Changing a nanobody's interface with a DinB family protein

The target, a DinB family protein from Bacteroidota: MIAQITQPVTSLLSQLQTLLEMLTDDQYSEKVPLLSNASLGQHVRHIIEFFLELENGYATGTVNYDGRKRDFAIETRRSAALDAIQVVTMNLKKENKQLMLTADFGSDALCQVLTSYERELVYNLEHTIHHMALLRIGVNAVSAVELPDNFGVAISTLKYRKLCAQ

The starting nanobody: QVQLQESGGGLVQAGGSLRLSCKASGITIKNLRMTWYRQAPGKERELVALITSSGLTGTVDSVKGRFTISRDNVQNTVYLEMNNLKPEDTAVYYCNAYDIKTGENYWGQGTQVTVSS

In silico complex, binder last:
Amino acid sequence: MIAQITQPVTSLLSQLQTLLEMLTDDQYSEKVPLLSNASLGQHVRHIIEFFLELENGYATGTVNYDGRKRDFAIETRRSAALDAIQVVTMNLKKENKQLMLTADFGSDALCQVLTSYERELVYNLEHTIHHMALLRIGVNAVSAVELPDNFGVAISTLKYRKLCAQ
Amino acid sequence: QVQLQESGGGLVQAGGSLRLSCKASGITIKNLRMTWYRQAPGKERELVALITSSGLTGTVDSVKGRFTISRDNVQNTVYLEMNNLKPEDTAVYYCNAYDIKTGENYWGQGTQVTVSS
């Protein structure tokens, strides 16, 4: 079960590594009007820091994405992002474990929800796909980099496309 | 001139511990990614552990929970604490420094670790 989840996560993180290697730090940190003046770096930092918070929460038993540690070097320097992605990738494979998610659902009170490492990996996979769709828009705005057709695309969508193309 | 010098290898019985050191000279490691690799006879060099300039660490599955990488930027040194050693950990261990700004890799000469049963 865990390998079926970690393999697609690793594939998407590898796509991010390739993208970062093709950009400059200036392109990476450039504000993009179509992204509400966010940079590519802000979206990449969001992806990375959610995984880092999950890793921390695995050790402590509690995940709190709103309370995650923030490292703005990841947002502005591709080298910091690349190093962090490598650490995330190296640490992904863990045994499943019951965790508590701390979250604010808009009631002015924090809630705790029972979850598991595998469930949070699935969430982070979808969170990563979401940000990669936004990165596609931003990359087109700041660079001439051509992204592959499968950039940030779910495995099930790729299987459907393959069947239709014959 | 840049040098990475590993030390602390040797012969140890299974279940034992070793602490490897990698002292850098001619370069300051504080902003560099530092990595330990190993190479067993007849095998390819493989990643063992990594530490980022910000202190994030990763270890490969085969050593997870047994090996710990750390850094001391004041002493310009990286460590690999190896516990509960197994015969399959027998290898030459190499220190690597990578500077992504320049694209340069620096390698040590290696230190032998031999784990007897």

The site was a largely helical patch of the target. Numbered sequentially along its chain, the binder placed R33 of CDR1 in a salt bridge with target D83 and a hydrogen bond with Q86. From CDR2, L50 lay against target Q86 and M90, T52 against D83, and L56 against L52, A84 and V87. Framework L47 also met M90, while framework K64 and the backbone of T57 hydrogen-bonded to N91. From CDR3, I100 reached target S79.

All structures here were modeled, so every effect on binding is a prediction, not a measurement. Each design altered the current lead, initially the starting nanobody, and was compared with it.

The first design was T52R+T57M, in CDR2. Binder T52 had rested against target D83, and T57 had bonded to N91 through its backbone. This form of the binder was predicted to grip the target far less tightly. No reliable binding position emerged. Arginine can pair with aspartate, but D83 already had a partner in binder R33, and two longer side chains may have crowded the interface.

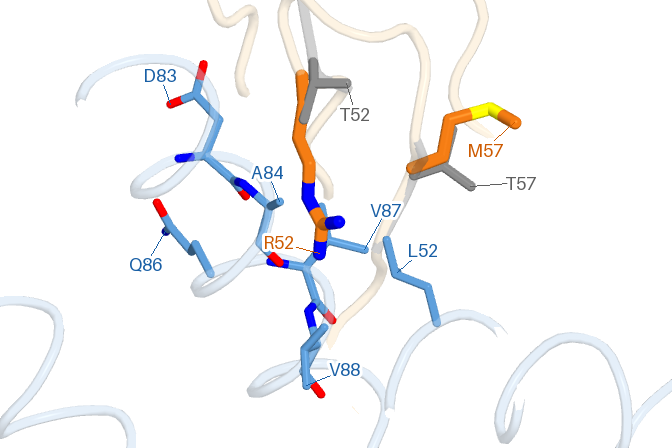
T52R+T57M overlaid on the earlier pose near target D83, Q86 and V87, with old side chains gray, new ones orange and target residues blue. These views use one predicted model apiece and draw its polar contacts as dashes; the text counts only contacts that most of the models share.

Next came L50F+T59L. Binder L50 had contacted target Q86 and M90, while T59 only grazed M90 and N91. The binder bearing these changes was expected to engage the target much less tightly than the current lead. Its placement was uncertain. A rigid phenyl ring may have fitted the helix surface less well than leucine, although T59L could equally have been responsible.

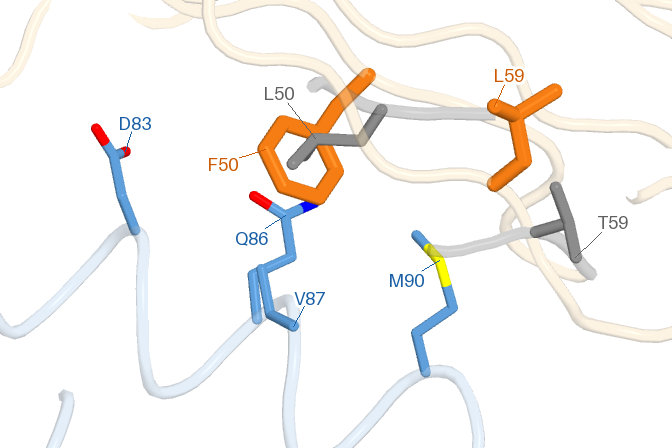
L50F+T59L beside target D83, Q86, V87 and M90.

L56Y+I100Y put tyrosines into CDR2 and CDR3. Binder L56 had touched target L52, A84 and V87, and I100 had touched S79. According to the prediction, this variant bound better, and it became the current lead. Y56 lay against target L52 and K69, while Y100 covered S79, A80 and D83 and hydrogen-bonded to D83. Elsewhere, binder L50 reached V87 and the S54 backbone bonded to K69, though the T52 contact with D83 and the K64 bond to N91 were lost. Tyrosine's broad ring and polar tip plausibly suited this mixed surface, but neither change could be credited alone.

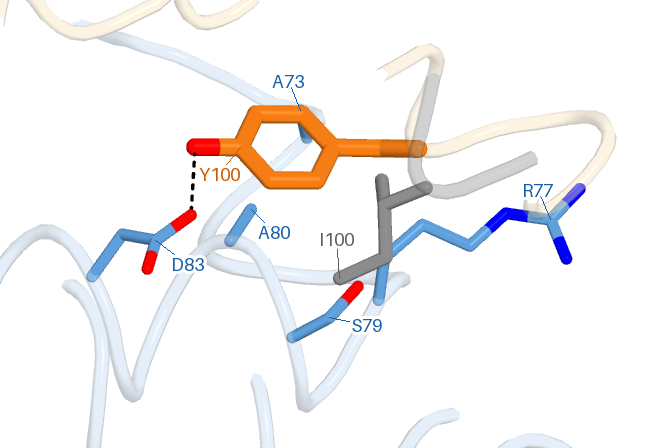
I100Y near target S79, A80 and D83, with the old binder overlaid on the new pose.

S53K+G58F enlarged two CDR2 residues. Binder S53 had brushed target D71, and G58 had made glancing contact with V87, M90 and N91. This form was predicted to grip far less tightly than the current lead, and the model could not place it with confidence. Light contact need not mean spare room: a glycine facing a helix may leave no space for a ring.

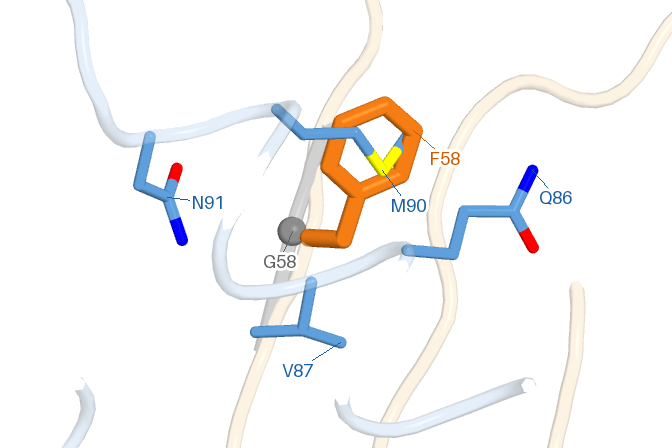
G58F overlaid on the earlier pose beside target V87, M90 and N91.

In R33V+Y98F, the changes fell on binder R33, the salt-bridge partner of target D83, and Y98, which lay against S79. The binder bearing them was expected to engage the target much less tightly than the current lead. No dependable pose was found. Valine has neither arginine's reach nor its charge, making the missing salt bridge a likelier cause than the missing tyrosine hydroxyl.

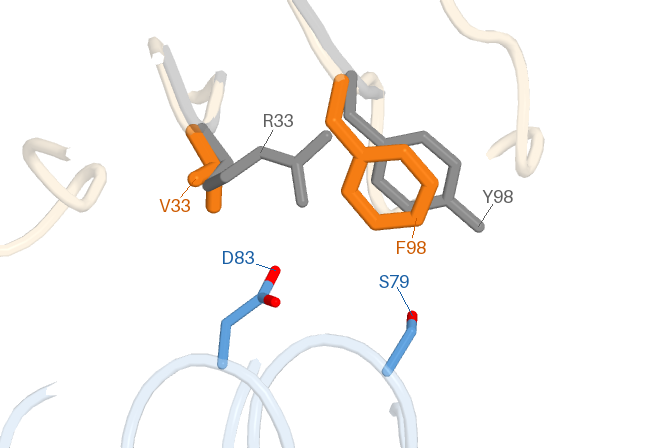
R33V+Y98F overlaid on the earlier pose near target S79 and D83.

R33H+Y98R replaced the same two binder residues, again at target D83 and S79. The prediction had this variant binding worse than the current lead. H33 hydrogen-bonded to target D71 and touched A80, while R98 stayed against S79. Binder L50 gained contact with D83, S54 with K69, and Y56 bonded to target E53. However, the salt bridge disappeared, as did the S54 bond to D71 and Y100's packing against D83. Shorter, mostly uncharged histidine was probably a poor stand-in for arginine, and the new contacts apparently did not compensate.

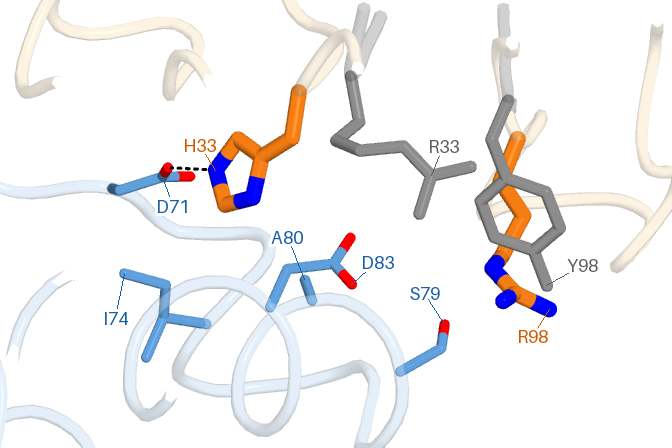
R33H+Y98R among target D71, S79, A80 and D83.

The next design was S54P+Y100L. Binder S54 had hydrogen-bonded to target D71 and, through its backbone, to K69. Y100 had covered S79, A80 and D83, bonding to the last. This form was predicted to grip far less tightly, and it had no convincing placement. Proline may have distorted the CDR2 turn, while leucine offered less flat surface than tyrosine.

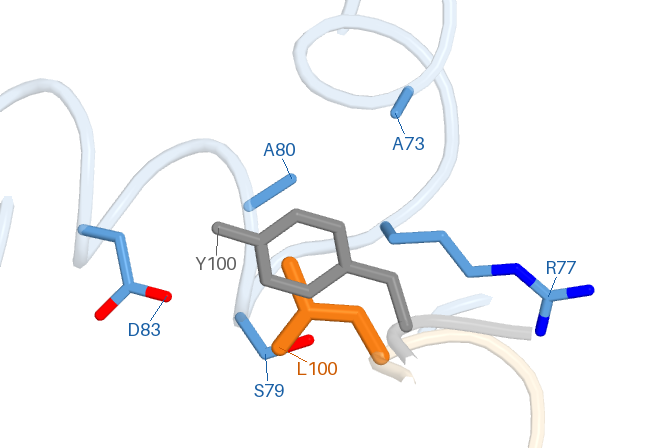
Y100L overlaid on the earlier pose near target S79, A80 and D83.

L50S+Y100F changed binder L50, then resting on target V87 and M90, and removed the hydroxyl of Y100 beside D83. The binder bearing this pair was expected to engage the target much less tightly than the current lead. Its position was unresolved. Small, polar serine would cover the nonpolar V87 and M90 poorly, which could have mattered as much as the lost hydroxyl.

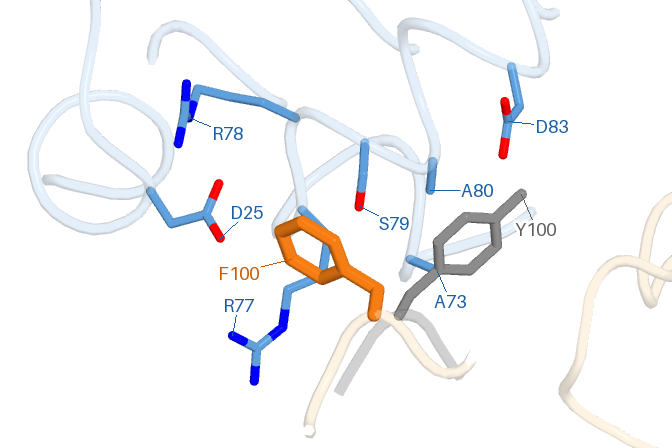
Y100F overlaid on the earlier pose beside target R77, S79, A80 and D83.

T57L+Y100F paired the same change near target D83 with one at binder T57, whose backbone bonded to N91. According to the prediction, the variant bound far worse than the current lead, without a trustworthy pose. Leucine could in principle keep a backbone bond, but threonine's branched shape may have helped position that backbone. The effect of Y100F could not be separated out.

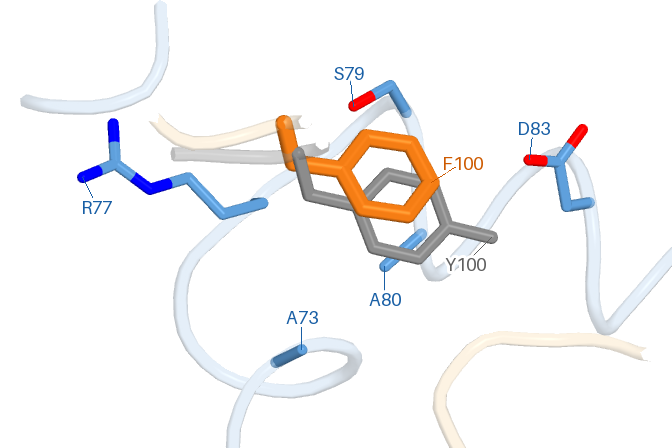
Y100F overlaid on the earlier pose near target S79, A80 and D83.

S54F+Y98F put phenylalanines where binder S54 had bonded to target K69 and D71 and where Y98 had met S79. This form was predicted to grip less tightly than the current lead. F54 lay against K69 and D71 but made neither hydrogen bond, a seemingly poor exchange beside a charged loop. F98 still met S79, and the retained pose strengthened the suspicion that R33V had driven the earlier R33V+Y98F result.

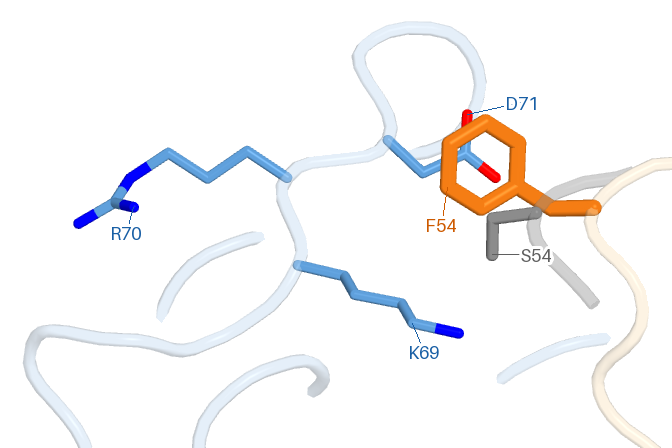
S54F beside target K69, R70 and D71.

S54F+Y100V again replaced the binder serine at target K69 and D71, now with the tyrosine over S79, A80 and D83. The binder bearing both was expected to engage the target much less tightly than the current lead, and could not be reliably positioned. Since S54F had kept a pose alongside Y98F, shrinking residue 100 probably added to the loss.

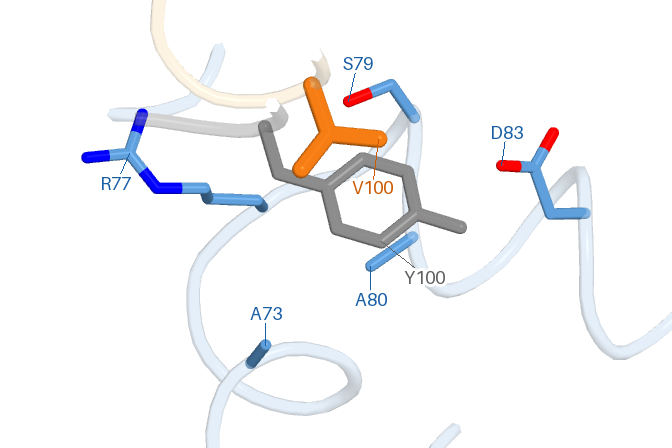
Y100V near target S79, A80 and D83.

S54T+Y100L revisited those binder positions, facing target K69 and D71 and the surface around A80. The prediction had this variant binding far worse than the current lead, with no credible pose. Threonine retained a hydroxyl, so its extra methyl group, the loss of the Y100 ring, or both may have been the cause.

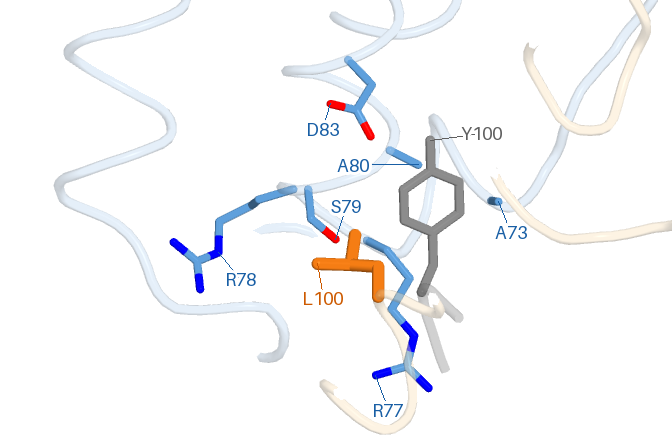
Y100L overlaid on the earlier pose beside target R77, S79, A80 and D83.

In G55Q+Y98M, binder G55 had only skimmed target K69, and Y98 had rested against S79. This form was predicted to grip about as tightly as the current lead, which was kept. Q55 found no lasting partner on the target, and M98 lightly brushed S79 and D83. Both positions appeared fairly tolerant, perhaps because they sat at the interface's edge.

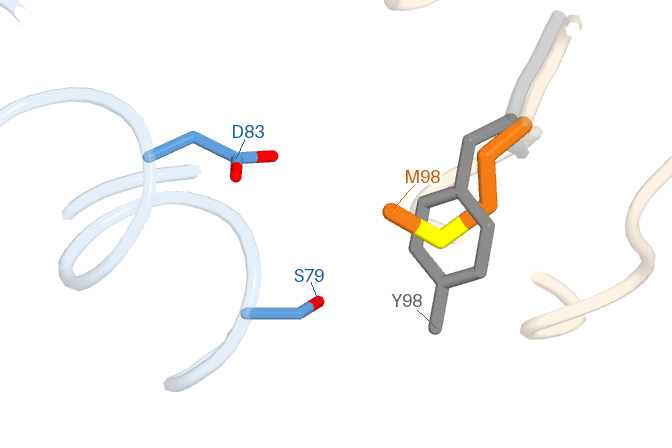
Y98M beside target S79 and D83.

S53Q+T57L replaced binder S53, in faint contact with target D71, and T57, whose backbone bonded to N91. The binder bearing these changes was expected to engage the target much less tightly than the current lead. Its placement was again uncertain. This echoed the other designs that lengthened either residue, suggesting limited room, though neither position had been changed alone.

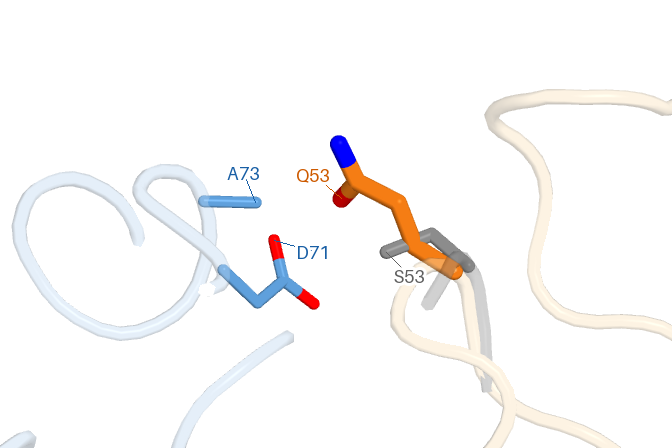
S53Q overlaid on the earlier pose near target D71 and A73.

S54G+Y98W removed the side chain of binder S54, which had bonded to target D71, and enlarged Y98 at S79. According to the prediction, this variant bound better, and it became the current lead. G54 kept the backbone bond to K69, W98 lay against S79, and binder T52 regained D83. Y100 lost its contacts with S79 and A80 and its bond to D83. Glycine may have eased the turn while tryptophan offered a broader face, but the contacts did not clearly explain the gain or assign it to either change.

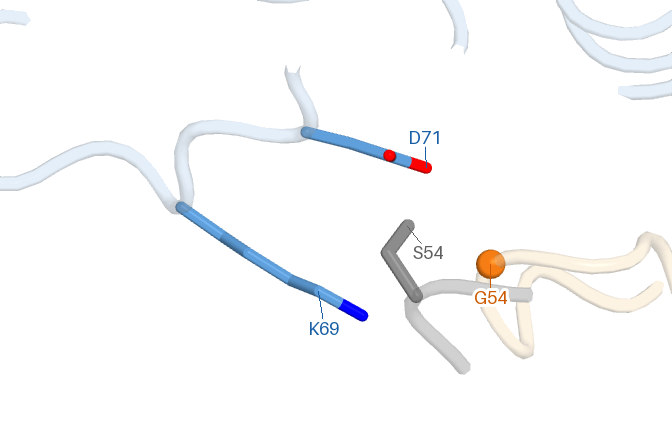
S54G beside target K69 and D71.

The best design overall carried S54G+L56Y+Y98W+I100Y: QVQLQESGGGLVQAGGSLRLSCKASGITIKNLRMTWYRQAPGKERELVALITSGGYTGTVDSVKGRFTISRDNVQNTVYLEMNNLKPEDTAVYYCNAWDYKTGENYWGQGTQVTVSS

It was predicted to bind far better than the starting nanobody, with moderate confidence in the modeled interface. In this model, binder Y100 lay against target R77, and K64 bonded to N91 and the backbone of M90.

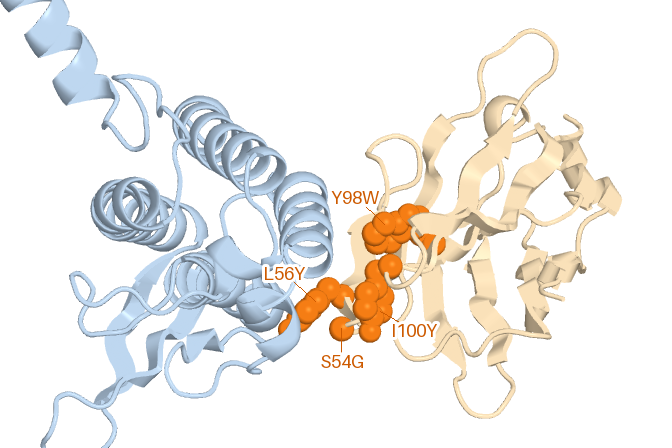
The final complex, with the target pale blue, the binder pale orange and side chains differing from the start as orange spheres.

For this target, the predictions favored arginine at binder position 33 to pair with target D83, and leucines at 47 and 50 over the nonpolar patch around M90. They favored a compact CDR2, with threonines at 52 and 57, serine at 53, glycines at 54 and 58, and backbone bonds to target K69 and N91. Large aromatics suited other positions: tyrosine at 56 against target L52 and K69, tryptophan at 98 against S79, and tyrosine at 100, although its bond to D83 appeared dispensable.

The predictions disfavored designs that replaced binder R33, L50 or Y100, put proline or phenylalanine at 54, or added bulk at 52, 53, 57 or 58. Because changes always came in pairs, each preference for a single position remained an inference.